The target is a bacterial SnoaL-like domain-containing protein.

Target sequence: MPRVTRERLQEFEDFLASYNKCWYEKDLSELRKIHANDGDIIYFDNHKDCDSFDIDDHLKKVKHFFETGNIVNLLYENMIVYENNNSACIIVTLRYSDKPKPGVRSTYYLEKEEMSWRIRHIHYSFDPNED

Starting antibody Fv, numbered sequentially along each chain: VH: EVQLQQSGPELVKPGASVKMSCKASGYTFTRFFMHWVKQKPGQGLEWIGYIRPSTGSAKYNEKFKGKATLTSDKSSSTAYMELSSLTSEDSAVYYCARGVVIVYWGQGTLVTVSA VL: DIVMTQSPATLSVTPGDRVSLSCRASQSVSNFVHWYRQKSHESPRLLIKYVNRLESGIPSRFSGSGSGSDFTLSINSVEPEDVGVYYCQNDMGKTTTFGSGTKLEIK

Here is the predicted structure of the unmutated complex.
């Protein structure tokens, strides 16, 4: 069931790809800008003890990861988007490029600010049906 | 319909600068990257860099740092590239191209550097 | 700095031939590889994204395969309008790199 035109779907594919590039670039400033301006975000991670409830807390964890970890390239599959005038919900399977299973069932809730999409909420969970 | 309309051909002298434009229409300009790509006559494609119009942030191929400057103007939905200190090696067609996965390309701007 | 090497540099074929174009990365780029065709005097056109995902509006005679550092674009029955130069693109990481190109000609 296509809920959006090809152009609209491509817009959300590009959004997620650009978010992924912020990680490649280790660009905390761009990461901050792609989230809601007021910083009131909820991030539910697929790993234990990695949830965040505001942008400053989230970016501290990201900064630490940039200093100590390897950047992981992300692939997105089977995207579905629900959209109204001011918000969008992207539903997608996310896969780590060098360890693609188990997949990560992913939800991105976006709000429109100043003609741009901003992240309000992310929810990640490993697919329990994959090894 | 998505369109990227580039500025017309340029004939310039060595040592000069040139600034070319890429006007976007049919979509929300700030929601997509804009890449710039060089193609010398009869040769392949060479990535110059991209700009994020939403923030004005640009990233460059190391080869083009100091040569190319990428900017954009949200109010006119236009991306710009300026090439400085031109030499004959800068004679090429320059494309703008939209998106991380590039689907839409401008028609190209021919730059000829001649004494 | 990932180099994308394409072979052959030129391929001359007869309409109806099955052809394969090779693209090799100097190091692993996972599945972040896209393919373009550029016809004479035109801008490039996306054919395949992420190795094997056919772009909307591209004929099904085009397909892609590969992983890691070795990638292939296949045309199972070449048509005259397929003449042009084919480029692979690495899109992994901070920068992007186009391959050297394969020129496809009709005999």
């Amino acid at each position: 069931m296509p809920r959006v035109t090809r152009e609209r779907l491509q817009e959300f594919e590009d959004f997620l790809a650009s978010y992924n590039k912020c990680w490649y670039e280790k660009d905390l400033s761009e990461l901050r800008k792609i989230h809601a301006n007021d910083g009131d975000i909820i991030y539910f991670d697929n790993h234990k003890d990695c949830d965040s409830f505001d942008i400053d807390d989230h970016l501290k964890k990201v900064k630490h990861f940039f200093e100590t970890g390897n950047i992981v390239n992300l692939l997105y599959e089977n995207m579905i988007v629900y959209e109204n005038n001011n918000s969008a919900c992207i539903i997608v399977t996310l896969r780590y490029s060098d360890k693609p299973k188990p997949g990560v069932r992913s939800t991105y809730y976006l709000e429109k600010e100043e003609m741009s999409w901003r992240i309000r909420h992310i929810h990640y969970s490993f697919d329990p049906n994959e090894d | 319909e998505v369109q990227l309309q580039q500025s017309g051909p340029e004939l310039v002298k060595p040592g000069a600068s040139v600034k070319m434009s890429c006007k976007a229409s049919g979509y929300t300009f700030t929601r997509f990257f804009m890449h710039w790509v060089k193609q010398k006559p009869g040769q392949g494609l060479e990535w110059i860099g991209y700009i994020r119009p939403s923030t004005g942030s640009a990233k460059y191929n190391e080869k083009f740092k100091g040569k190319a400057t990428l900017t954009s103007d949200k109010s006119s939905s236009t991306a710009y590239m300026e090439l400085s200190s031109l030499t004959s090696e800068d004679s090429a067609v320059y494309y703008c191209a939209r998106g991380v996965v590039i689907v839409y390309w401008g028609q190209g701007t021919l730059v000829t550097v001649s004494a | 700095d990932i180099v994308m090497t394409q072979s052959p540099a030129t391929l001359s074929v007869t309409p109806g031939d099955r052809v394969s174009l090779s693209c090799r990365a100097s190091q692993s780029v996972s599945n972040f590889v896209h393919w373009y065709r550029q016809k004479s005097h035109e801008s490039p056109r996306l054919l395949i994204k992420y190795v094997n995902r056919l772009e909307s509006g591209i004929p099904s005679r085009f397909s892609g395969s590969g992983s890691g550092s070795d990638f292939t674009l296949s045309i199972n029955s070449v048509e005259p309008e397929d003449v042009g130069v084919y480029y692979c693109q690495n899109d992994m990481g901070k920068t992007t790199t186009f391959g050297s190109g394969t020129k496809l000609e009709i005999k």

All structures and binding effects described here are predictions; none has been measured.

## Mutant 1: light 31 and 92

The light N31F + M92G variant shows poorer predicted binding. Neither it nor the starting antibody can be placed reliably on the target, so contacts cannot explain the decline. The starting antibody remains the parent sequence.

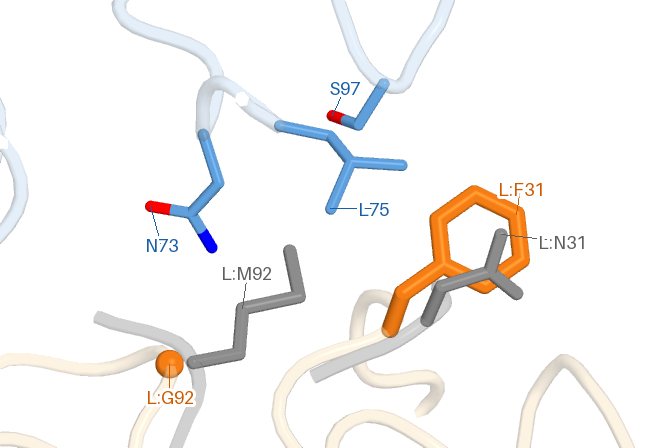
Light N31F + M92G, with old side chains gray, new ones orange, and target Asn73, Leu75 and Ser97 blue. Only one of the repeated predictions is pictured each time, with dashes for its possible hydrogen bonds; the text counts only contacts that most of the models share.

## Mutant 2: heavy 52, light 91

Carrying heavy R52L + light D91E, the binder is predicted to underperform the parent sequence. One replacement removes a positive charge and the other lengthens an acid, but again there is no dependable complex to interpret. Neither is kept.

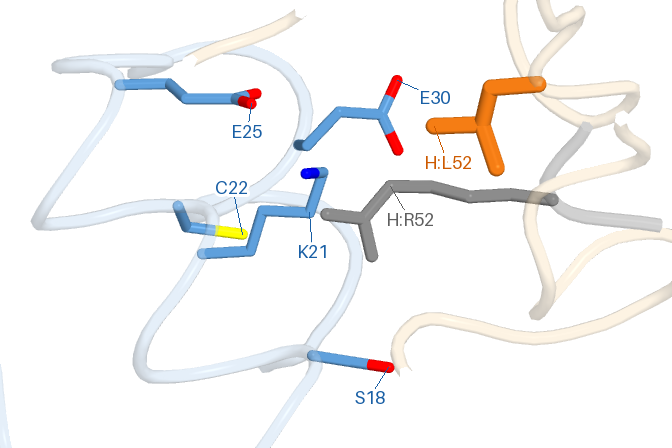
Heavy R52L with target Ser18, Lys21, Cys22, Glu25 and Glu30.

## Mutant 3: heavy 55, light 91

The heavy T55S + light D91N variant is a keeper, expected to bind better. A defined complex emerges: heavy Ser55 hydrogen-bonds to target Glu30, and light Asn91 makes a backbone hydrogen bond with target Lys21. Losing a methyl group, a negative charge or both may ease the fit.

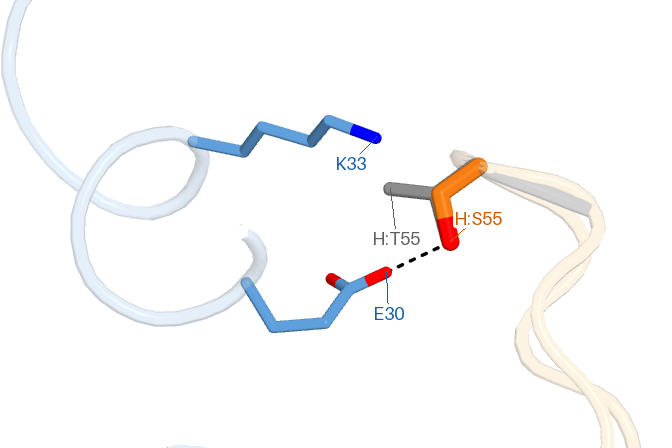
Heavy T55S with target Glu30 and Lys33.

## Mutant 4: heavy 52 and 54, light 31

Taken together, heavy R52W + heavy S54D + light N31F appear to favor binding in the model, and all are kept. Heavy Arg52 hydrogen-bonds to target Ser18, forms a salt bridge with Glu25 and rests against Glu30; tryptophan instead lies against target Asp14 and Ser18. Heavy Asp54 turns a glancing contact with target Ser116 into a hydrogen bond. Light Phe31 packs against target Leu75, which asparagine only grazes.

Polar links to target Glu25, Asp27 and Glu30 disappear elsewhere, while heavy Phe32 and Phe33 gain contacts. Added packing may outweigh the losses, though no single replacement can be credited.

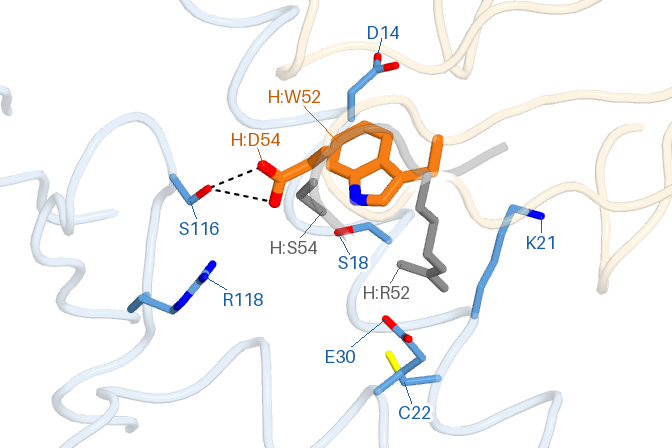
Heavy R52W + S54D with target residues including Asp14, Ser18, Glu30 and Ser116.

## Mutant 5: heavy 33 and 54, light 32

The heavy F33S + heavy D54Y + light F32V variant shows much poorer predicted binding and is discarded. In the parent sequence, heavy Phe33 covers target Asp14, Ala17, Ser18 and Lys21, and light Phe32 covers target Asn73, Leu74 and Leu75. Removing both rings, along with the aspartate bonded to target Ser116, may explain why no reliable complex remains.

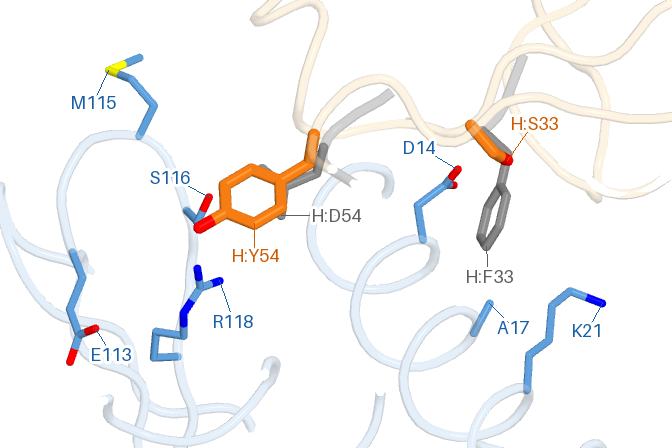
Heavy F33S + D54Y overlaid on the parent complex, with target residues including Asp14, Lys21 and Ser116.

## Mutant 6: heavy 54, light 32

With heavy D54Y + light F32Y, the binder falls far below the parent sequence in predicted binding, and neither replacement is kept. Its placement becomes uncertain even though light 32 stays aromatic. The tyrosine at heavy 54, shared with mutant 5, may be too bulky to preserve the bond to target Ser116, but the new light-chain hydroxyl could also be responsible.

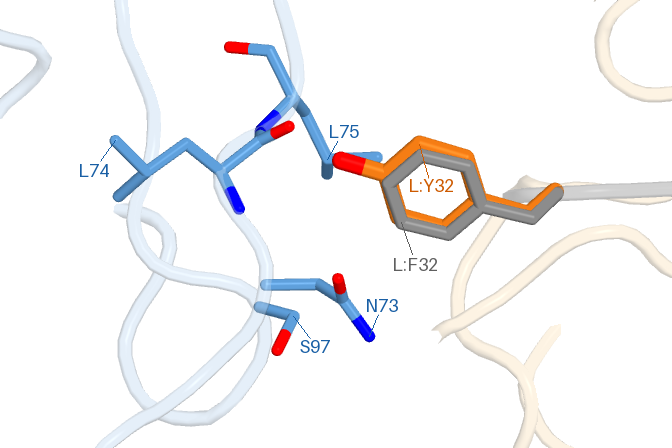
Light F32Y overlaid on the parent complex, with target Asn73, Leu74, Leu75 and Ser97.

## Mutant 7: light 55

The light E55Q variant is one to drop, with far worse computed binding and no settled position on the target. Light Glu55 only brushes target Gln10, so direct contacts do not explain the loss. Because glutamine is similar in size, the missing charge may matter.

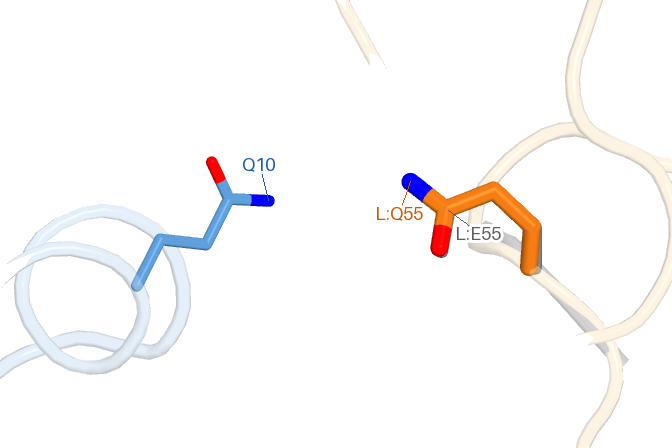
Light E55Q overlaid on the parent complex, with target Gln10.

## Mutant 8: light 32 and 92

As a pair, light F32N + M92G appear to favor modelled binding and join the parent sequence. Light Asn32 gives up the ring's packing and only skims target Leu75. Light Gly92 trades methionine's packing against target Asn73 for a backbone hydrogen bond to it, and light Ser30 now meets target Leu75. Smaller side chains may let these loops settle differently.

Both replacements from mutant 1 are now present, suggesting that their value depends on the surrounding sequence.

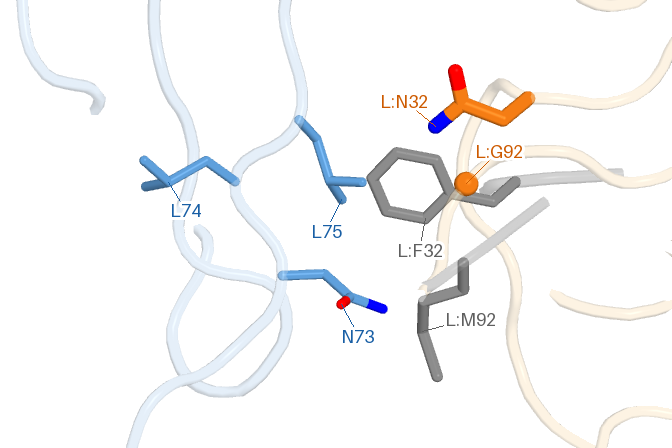
Light F32N + M92G with target Asn73, Leu74 and Leu75.

## Mutant 9: heavy 33

The heavy F33I variant shows better predicted binding and is carried forward. Phenylalanine spans the target helix from Asp14 to Lys21, whereas isoleucine meets only Lys21. The antibody shifts, however, and heavy Thr28, Thr30 and Arg31 gain contacts with target Met115, Ser116 and Trp117, respectively. A smaller but still hydrophobic side chain seems to allow a better fit for the whole loop.

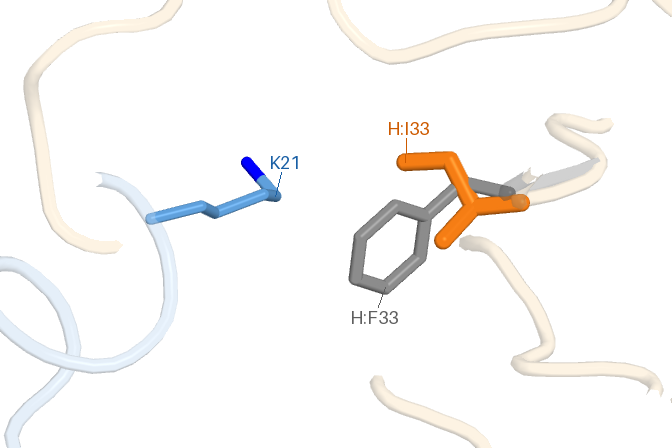
Heavy F33I with target Lys21, the previous binder overlaid on the new complex.

## Mutant 10: heavy 53, light 31

Carrying heavy P53T + light F31W, the binder is predicted to outperform the parent sequence and takes its place. Heavy 53 makes no lasting target contact as either residue. Light Trp31 keeps phenylalanine's contacts with target Leu75 and Ser97 and adds Leu74, Arg95 and Tyr96. The broad indole ring plausibly suits this strand surface, although removing proline could help indirectly.

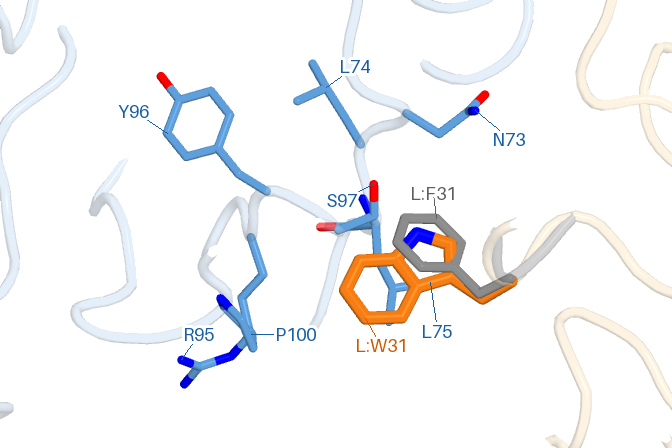
Light F31W with target residues including Leu74, Leu75, Arg95, Tyr96 and Ser97.

## Mutant 11: heavy 31, 33 and 104

The heavy R31Y + I33F + Y104S variant is dropped, as it is expected to bind far worse and has no dependable placement. Despite nearby positive charges, heavy Arg31 in the parent sequence forms a salt bridge with target Glu11, bonds to the Met115 backbone and lies against Trp117. Tyrosine cannot supply that bridge, and I33F reverses a favorable replacement. Heavy Tyr104 only grazes target Gln10, leaving its role unclear.

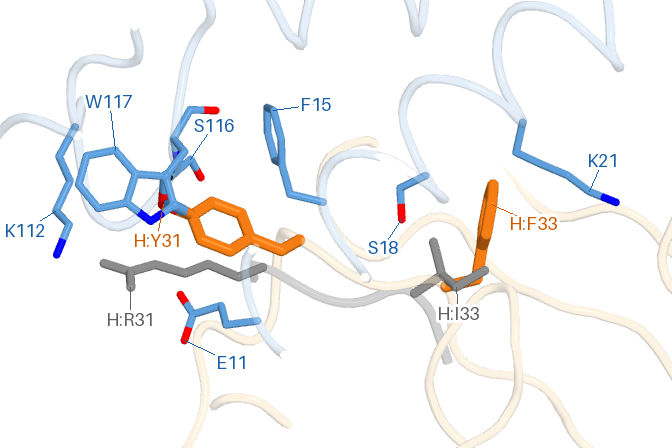
Heavy R31Y + I33F with target residues including Glu11, Lys21 and Trp117.

## Mutant 12: heavy 104, light 50

Together, heavy Y104R + light Y50P appear to strongly disfavor binding in the model and are rejected. No reliable complex remains. Proline removes the ring that rests against target Leu75 and may distort its loop, while arginine adds charge at the marginal contact with target Gln10.

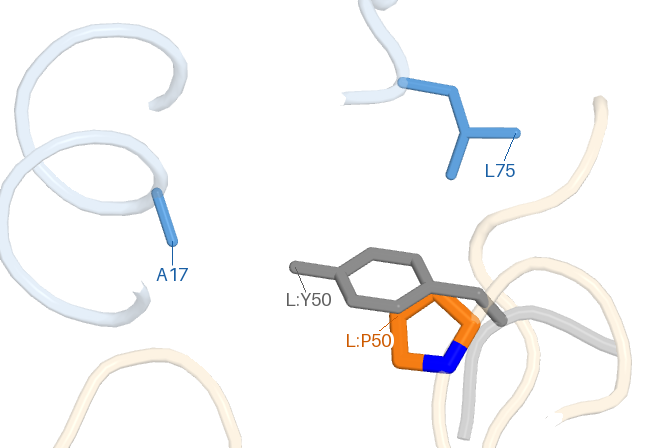
Light Y50P overlaid on the parent complex, with target Ala17 and Leu75.

## Mutant 13: heavy 54, light 31

The heavy D54S + light W31F variant shows poorer predicted binding and is not kept. Heavy Ser54 loses aspartate's hydrogen bond to target Ser116 and its salt bridge with Arg118. Light Phe31 retreats to target Leu75 and Ser97. A new salt bridge between light Arg53 and target Glu77 apparently fails to compensate.

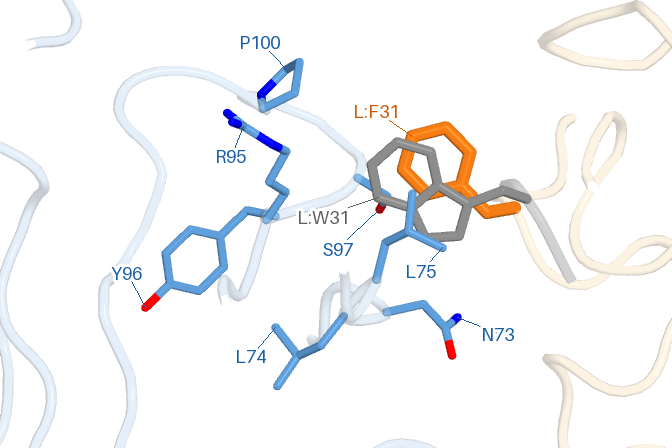
Light W31F with target residues including Leu75, Arg95, Tyr96 and Ser97.

## Mutant 14: heavy 32, light 30

With heavy F32L + light S30T, the binder is predicted to fall far short of the parent sequence, which stands. Heavy Leu32 keeps phenylalanine's contact with target Asp14 but loses Glu11. Light Thr30 retains serine's hydrogen bond to target Asn73 without the packing. The antibody also shifts, breaking the bond from heavy Thr30 to target Ser116, and new contacts elsewhere seem a poor exchange.

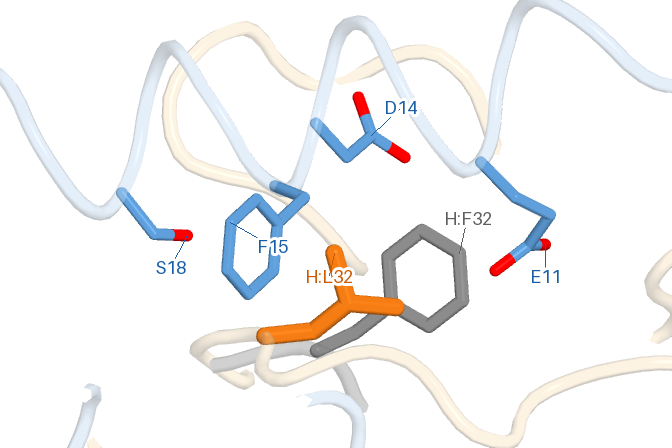
Heavy F32L with target Glu11, Asp14, Phe15 and Ser18.

## What the predictions favor

Mutant 10 is the best design, with a confidently modelled interface and far better predicted binding than the start.

Its sequence: VH: EVQLQQSGPELVKPGASVKMSCKASGYTFTRFIMHWVKQKPGQGLEWIGYIWTDSGSAKYNEKFKGKATLTSDKSSSTAYMELSSLTSEDSAVYYCARGVVIVYWGQGTLVTVSA VL: DIVMTQSPATLSVTPGDRVSLSCRASQSVSWNVHWYRQKSHESPRLLIKYVNRLESGIPSRFSGSGSGSDFTLSINSVEPEDVGVYYCQNNGGKTTTFGSGTKLEIK

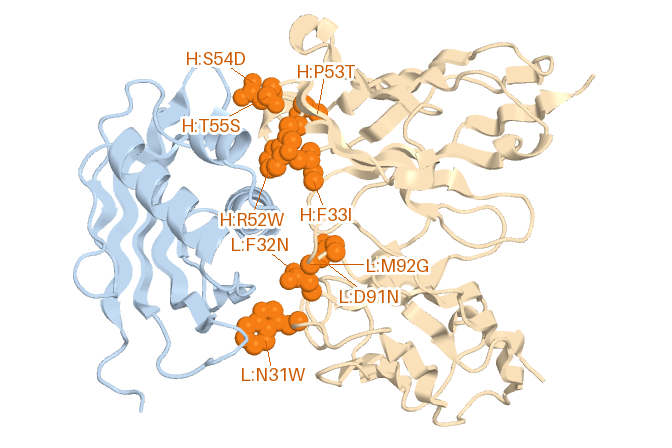
The final complex, with the target pale blue, the binder pale orange and side chains that differ from the start as orange spheres.

On the heavy chain, the predictions favor complementary charges: Arg31 facing target Glu11, and Asp54 facing target Ser116 and Arg118. Along the target's helices they favor aromatic heavy Phe32 and Trp52, compact hydrophobic Ile33 and small polar Ser55.

On the light chain, they favor broad rings, Trp31 and Tyr50, against target Leu75, with small or polar Ser30, Asn32 and Gly92 around target Asn73, and neutral asparagine at light 91.

They argue against phenylalanine at heavy 33 and against neutralizing light Glu55, the only effects seen in isolation. With less certainty, they also discourage tyrosine at heavy 31 or 54, leucine at heavy 32, proline at light 50 and replacing heavy Tyr104.